# Designing a minibinder against toxin CcdB

The target is toxin CcdB from Rhodobacterales.

Target sequence: MVRQFDVYQLRSRAYVLVLRNDLLEEFPLIPVASLEPLDTPYAAIRGLQPEIELGDLRLRLAPHVLATALPSELDTHIGNVPEHRDAIVRAFDVLLAGV

Starting binder: MSKKEKKQREVAATLLNIMALFSDAPYKDMSEERKKVWKKHGKKLVKKLKKFIKDNSKDIEKIAEKMGYKGKEPKEFVKSLKDQVKKIEKFINS

Structure prediction before any mutation:
């Protein structure tokens, strides 16, 4: 079962964060946001791109890079990051509020 | 946070999931598996999307204002969401 804030690696090797959505509960395509390696060249805007840690993995949320995934594309379950909930929610709030 | 602000954040969270769905456009260029998902399951979803946008148009306008939209642009943003749902519906019915 795919759950909110699961982290998967796709068959493409990209990392994604599963978003929660009750509206889409029965729809087979799963909304996701991109998780990027920390060494990206982009300047992090305060609060927009929080760091997500999973064991030895260190990734940065890119809440503006949204996609859908088929269940079959969710290749490897890396973990779930409920401890990052507040930072994740804040990052999406920063994105939509334009701050 | 006020009750009004909490509702607006719930609307914003749902809107993000909807915008992720819009990232599949153009729908005719999707993989055959994704096309089958939309053709099989999409009518029920379109109904939910239409209801969500109708019921929450004012909150969506306020979110657009926070995103920097001004004047007529917040209403135009709501219209663009409706137009995207029409594009999905047209694809499903094609």
């Amino acid at each position: 079962m795919v759950r909110q804030f699961d982290v998967y690696q796709l068959r493409s090797r990209a990392y994604v964060l599963v978003l929660r959505n009750d509206l889409l509960e029965e729809f087979p395509l799963i909304p996701v946001a991109s998780l990027e390696p920390l060494d990206t060249p982009y300047a992090a805007i305060r609060g927009l791109q929080p760091e997500i840690e999973l064991g030895d993995l260190r990734l940065r949320l890119a809440p503006h890079v949204l996609a859908t995934a088929l269940p079959s594309e969710l290749d490897t379950h890396i973990g779930n990051v409920p401890e990052h909930r507040d930072a994740i929610v804040r990052a999406f709030d920063v994105l939509l509020a334009g701050v | 946070m006020s009750k009004k602000e909490k509702k607006q954040r719930e609307v914003a969270a749902t809107l993000l999931n909807i915008m992720a769905l819009f990232s599949d456009a153009p729908y005719k260029d999707m993989s055959e598996e994704r096309k089958k998902v939309w053709k099989k399951h999409g009518k029920k979803l379109v109904k939910k999307l239409k209801k969500f946008i109708k019921d929450n148009s004012k909150d969506i306008e306020k979110i657009a204002e926070k995103m920097g939209y001004k004047g007529k642009e917040p209403k135009e943003f709501v219209k663009s969401l409706k137009d995207q749902v029409k594009k999905i519906e047209k694809f499903i019915n094609s």

All structures and binding outcomes here come from computational prediction, not from measurement.

## Binder contacts with target L23, L96 and the F27 loop

The first variant is I18V/M67Q, and predicted binding is about the same as for the starting design. In binder helix 1, I18 rests against target L23, which the shorter valine only grazes. In helix 2, M67 touches target L96 and forms a backbone hydrogen bond with it. Glutamine instead lies against target D93, L96 and A97 and hydrogen-bonds to the V94 backbone. The changes may cancel, or both may matter little. The starting design remains the incumbent, the best so far, on which each variant is built.

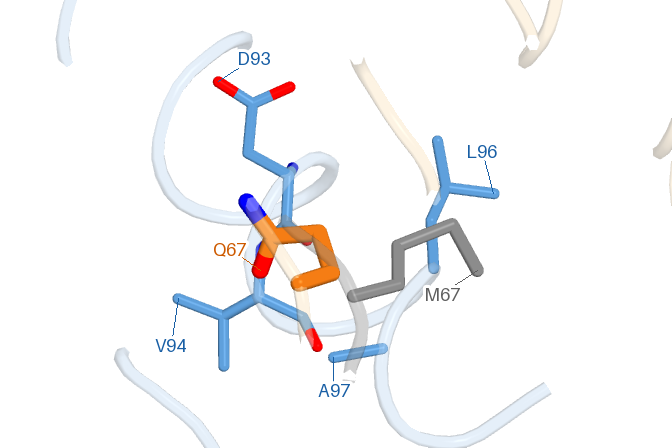
M67Q beside target D93, V94, L96 and A97, with the old binder laid onto the new pose, the old side chain gray, the new one orange and target residues blue. These views use one predicted model apiece and draw its polar contacts as dashes; a bond that most other predictions lack is treated as absent in the text.

With V37I, the modelled interaction is essentially undisturbed. Valine and isoleucine at this helix 2 position both sit against the target loop residues F27, P28 and L29. The extra carbon appears to fit without reaching anything new, and V37 stays.

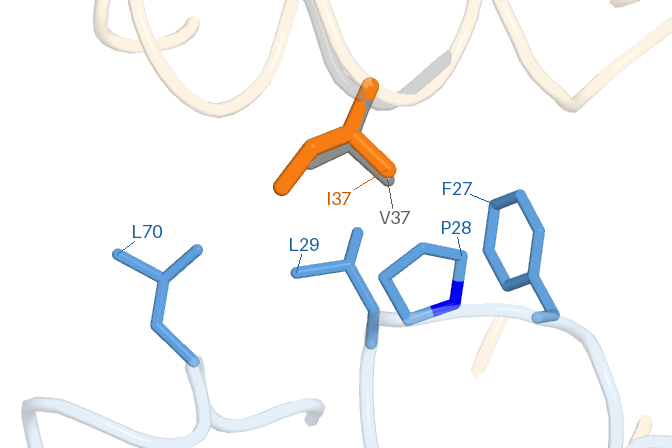
V37I with target F27, P28, L29 and L70.

## Helix 1 and the target's hydrophobic surface

Next comes A13F/L16V. Predicted affinity improves greatly. Binder A13 has no lasting contact with the target, whereas phenylalanine reaches target F5, L19, N21, V89 and F92. At binder position 16, valine keeps leucine's contacts with target F92 and L96 and adds L66. Elsewhere, binder E10 gains a salt bridge to target R85, and binder R9 settles against target R90 despite their like charges.

An aromatic ring covering a mostly hydrophobic patch that alanine leaves open is a plausible explanation, but the mutations arrive together, so neither can take the credit alone. Both are carried forward in the new incumbent.

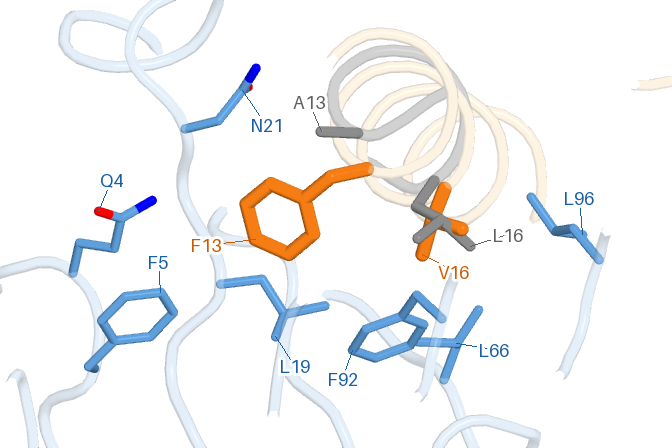
A13F/L16V with target Q4, F5, L19, N21, L66, F92 and L96.

Here D24A is examined, and predicted binding is largely unaffected. Binder D24, in helix 1, hydrogen-bonds to target T68, while alanine simply touches it. The bond seems dispensable, perhaps because water competes for the same polar groups. The incumbent keeps D24.

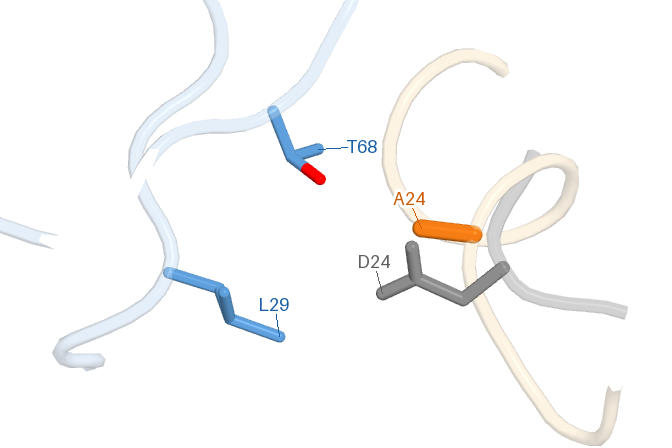
D24A with target L29 and T68.

With L21F, the modelled interaction is weakened. Binder L21, also in helix 1, nestles against target L24, F27 and L29. Phenylalanine retains these and adds target P31 and T68, so lost contacts cannot explain the result. A rigid ring may fit awkwardly in a space that leucine already fills. L21 stays.

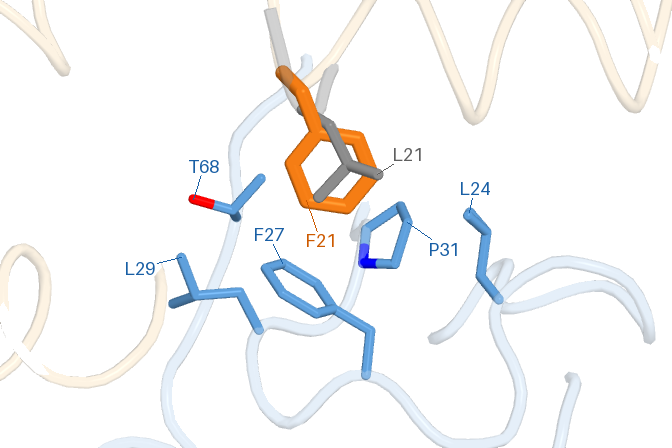
L21F with target L24, F27, L29, P31 and T68.

The next variant is A12L, and predicted affinity holds roughly steady. Binder A12 only brushes target D93 and L96, while leucine lies against both and against F92. However, binder E10 loses its salt bridge to target R85, binder V16 loses target L96, and binder L21 loses target L29. The new packing may come at the expense of the old, and it is not adopted.

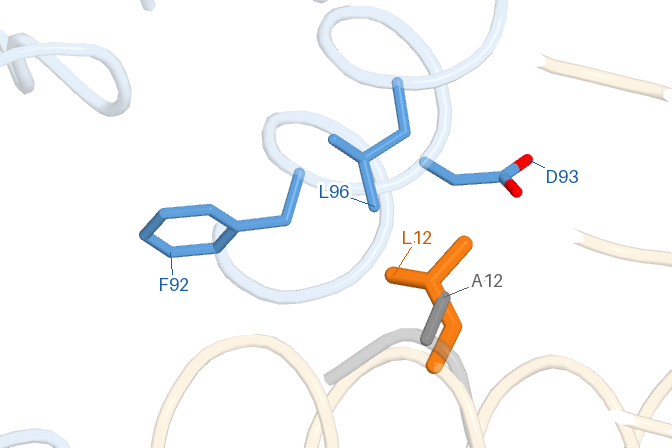
A12L with target F92, D93 and L96.

## Polar positions and the edges of the interface

Here E10K/N17I is examined. Predicted binding is diminished. Lysine reverses the charge at binder position 10, giving up the salt bridge to target R85 and finding no stable partner. Binder N17 hydrogen-bonds to the backbone of target R20 and N21, which an isoleucine side chain cannot do, although it still touches target L19, N21, L24 and P31.

Binder F13 also slips away from target N21 and V89. Either mutation could be responsible, since each removes a polar interaction, and neither is kept.

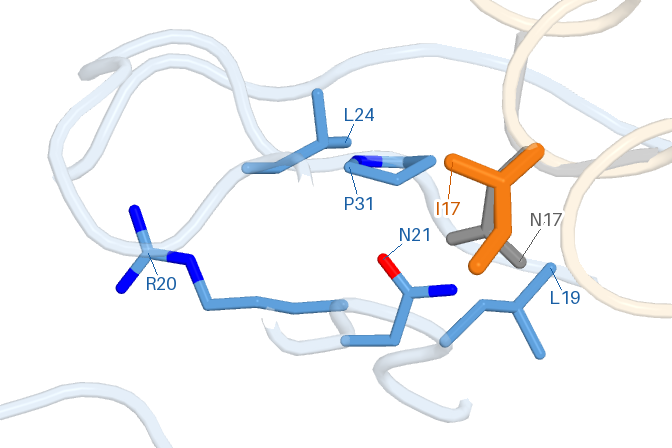
N17I with target L19, R20, N21, L24 and P31.

With S23V/K66Y, the modelled interaction is undermined. Binder S23, in helix 1, has no consistent target contact, and valine only skims target L66. At binder position 66 in helix 2, lysine and tyrosine alike make glancing contact with target L96 and A97. Elsewhere, binder D24 gains a hydrogen bond to the target T68 backbone, while binder R9 and L21 lose target R90 and L29, respectively. The contacts offer no clear cause, and the incumbent stands.

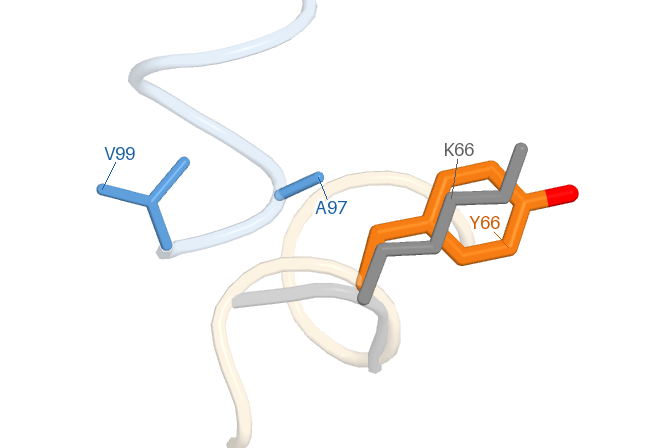
K66Y with target A97 and V99.

## The binder side chains facing target F92 and F27

Next is V16L/V37L. Predicted affinity falls sharply. Restoring leucine at binder position 16 keeps target F92 and L96 but gives up L66. At binder position 37, leucine holds only target P28, losing F27 and L29.

Valine and isoleucine branch close to the backbone, while leucine branches one carbon further out, which may explain why isoleucine preserves the loop contacts and leucine does not. The penalty cannot be divided between the mutations, and both valines stay.

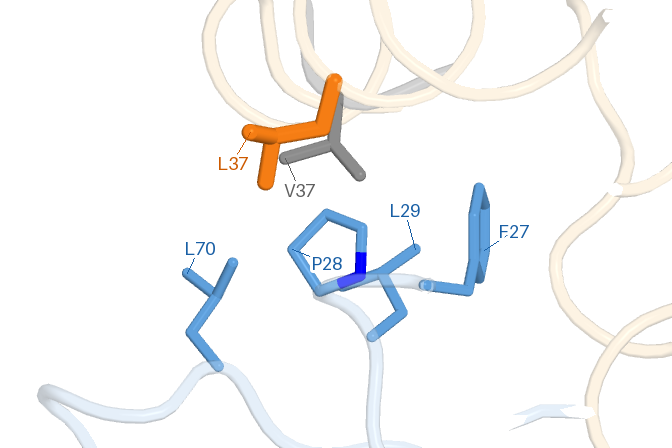
V37L with target F27, P28, L29 and L70.

Here V16P is examined on its own, and predicted binding is greatly diminished. Proline still touches target F92 and L96 but no longer L66. Binder R9 loses its salt bridge to target D93, and binder T14 loses target L23. Proline lacks the backbone NH needed for helical hydrogen bonding, so it probably distorts helix 1 and disturbs the neighbouring contacts. It is not carried forward.

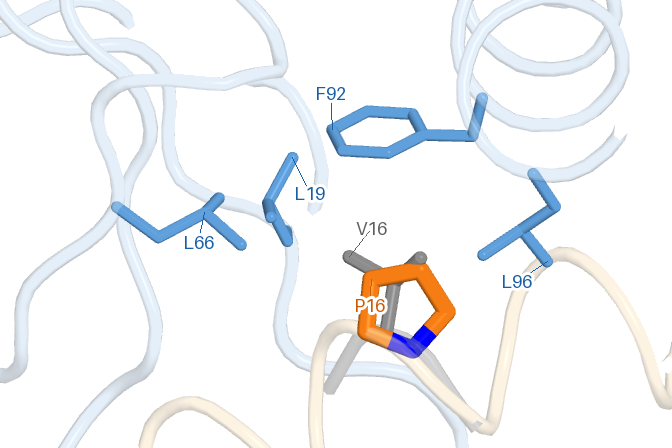
V16P with target L19, L66, F92 and L96.

With V16P/S23D, the modelled interaction is weaker than the incumbent's. Proline again keeps target F92 and L96 and loses L66, while aspartate at binder position 23, like serine, finds no lasting partner. Binder R9 loses its packing against target R90 and D93, and binder I63 picks up target L96. The drop is smaller than with proline alone, for reasons the contacts leave unclear. Neither mutation is kept.

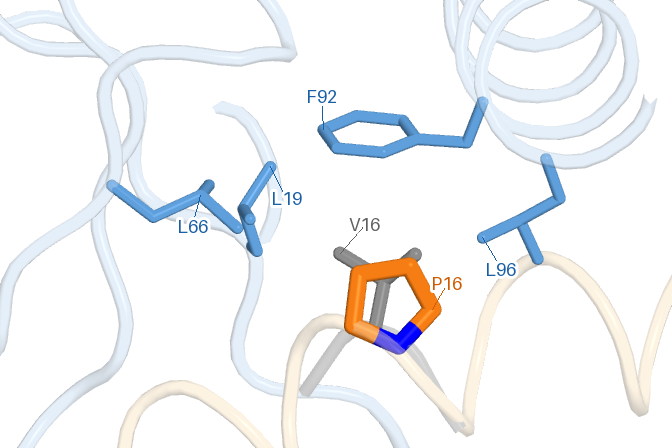
V16P, from the V16P/S23D variant, with target L19, L66, F92 and L96.

The next variant is V16Y, and predicted affinity worsens. Tyrosine retains valine's contacts with target L66, F92 and L96 and adds L95, and binder I63 again meets target L96. Reaching target L66 is therefore not enough. Taken together, the variants at this position suggest that it suits a compact hydrophobic residue that leaves the helix intact, so V16 stays.

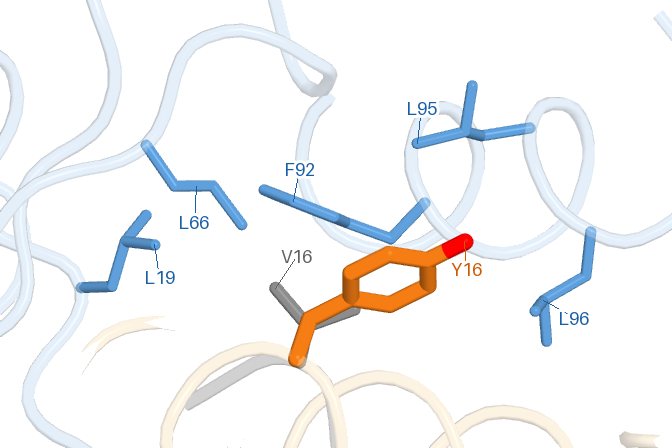
V16Y with target L19, L66, F92, L95 and L96.

## Helix 1 along the target's R20 loop and T68 strand

Here N17Q is examined. Predicted binding is enhanced. Glutamine preserves asparagine's hydrogen bonds to the backbone of target R20 and N21, along with its contacts with L19, L24 and P31, while its packing shifts from N21 to R20. Binder L21 gains target T68, and binder T14 and I18 leave target L23.

The longer side chain may let the same amide chemistry reach the loop while the helix sits more comfortably, though the contacts alone do not establish that. N17Q joins A13F/L16V in the new incumbent.

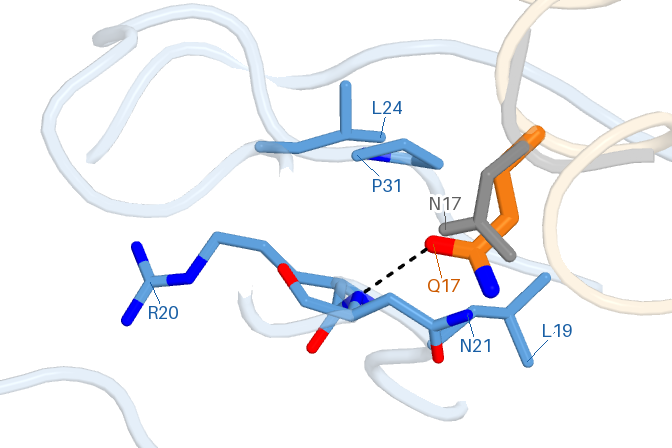
N17Q with target L19, R20, N21, L24 and P31.

With A20T, the modelled interaction is about as strong as before. Binder A20 lightly touches the target strand at L66, A67 and T68. Threonine sits more firmly against L66 and A67, but binder L21 loses target T68. This looks like an even trade, and A20 stays.

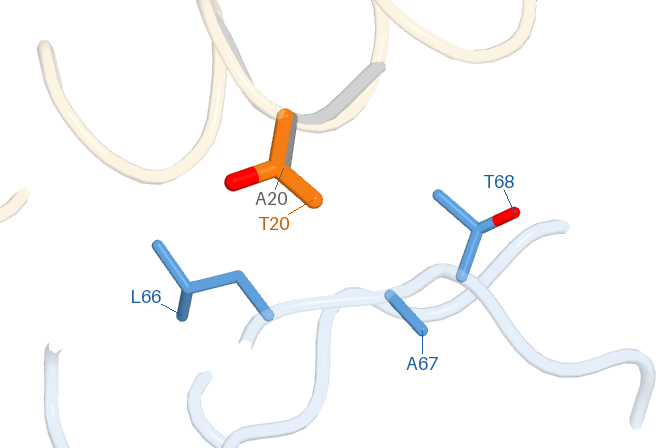
A20T with target L66, A67 and T68.

D24A is now tried in the Q17 background, and predicted affinity is roughly maintained. Alanine gives up the hydrogen bond to target T68 while still touching that residue, and binder L21 loses its own contact with it. The same outcome in both backgrounds supports the idea that this bond contributes little. The incumbent is unchanged.

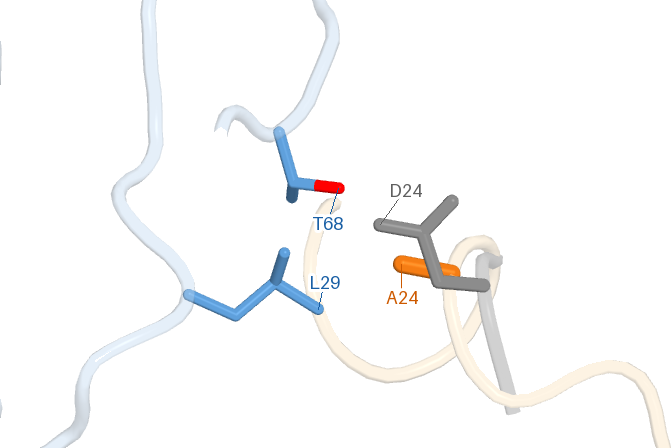
D24A in the Q17 background, with target L29 and T68.

Here Q17W/M67W is examined. Predicted binding drops steeply. Tryptophan at binder position 17 covers target L19, R20, N21, L24 and P31 but loses the hydrogen bonds to the loop backbone. At binder position 67, it touches target L96 just as methionine does. Binder R9 and L21 also lose target R90 and T68, respectively.

As with isoleucine at position 17, losing the amide is a plausible cause, but both variants include another mutation, so neither isolates it. Neither tryptophan is kept.

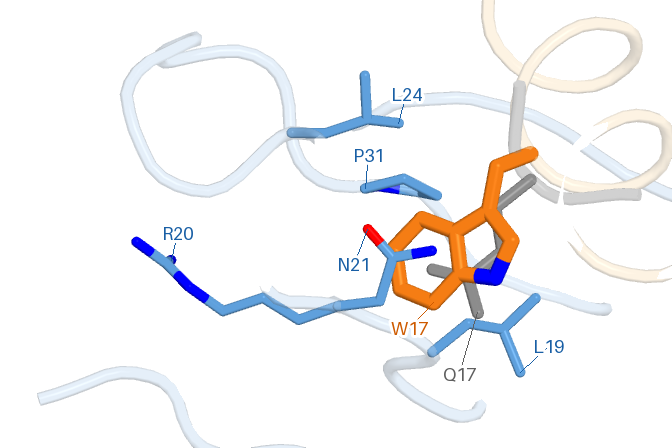
Q17W with target L19, R20, N21, L24 and P31.

## What CcdB wants from a binder

The best design overall carries A13F/L16V/N17Q. It is predicted to bind far better than the starting design, and its interface is modelled with confidence.

Final binder: MSKKEKKQREVAFTLVQIMALFSDAPYKDMSEERKKVWKKHGKKLVKKLKKFIKDNSKDIEKIAEKMGYKGKEPKEFVKSLKDQVKKIEKFINS

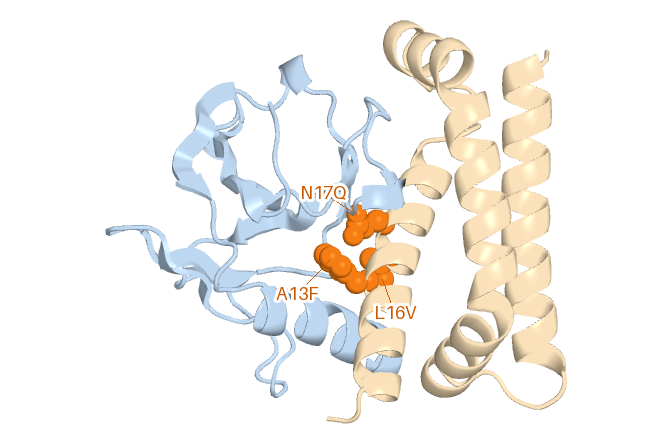
The final complex, with the target pale blue, the binder pale orange and the side chains that differ from the start shown as orange spheres.

On helix 1, the predictions favor hydrophobic side chains sized to each site. Binder F13 lays an aromatic ring against target F5, L19, I88, V89 and F92, beside a compact V16 on target L66, F92 and L96. Binder L21 suits the surface around target L24, F27 and L29 better than phenylalanine does. Between these sites, position 17 is best served by an amide that hydrogen-bonds to the backbone of target R20 and N21, with glutamine preferred to asparagine.

On helix 2, the predictions favor valine or isoleucine at position 37 against the target's F27 loop, which binder W38, H41 and L45 also contact. Salt bridges link binder R9 and K66 to target D93, binder E10 to target R85, binder R34 to target E73, and binder K44 to target E26, although none is tested in isolation. Binder positions 12, 20 and 24 tolerate the substitutions tried without a predicted gain.

The predictions argue against proline or tyrosine at binder position 16 and phenylalanine at 21. Less certainly, since these appear only in paired mutations, they discourage leucine at 16 or 37, lysine at 10, loss of the amide at 17, and the S23V/K66Y combination. Extra bulk appears most promising where hydrophobic target surface is left uncovered, and unhelpful where a smaller side chain already fits.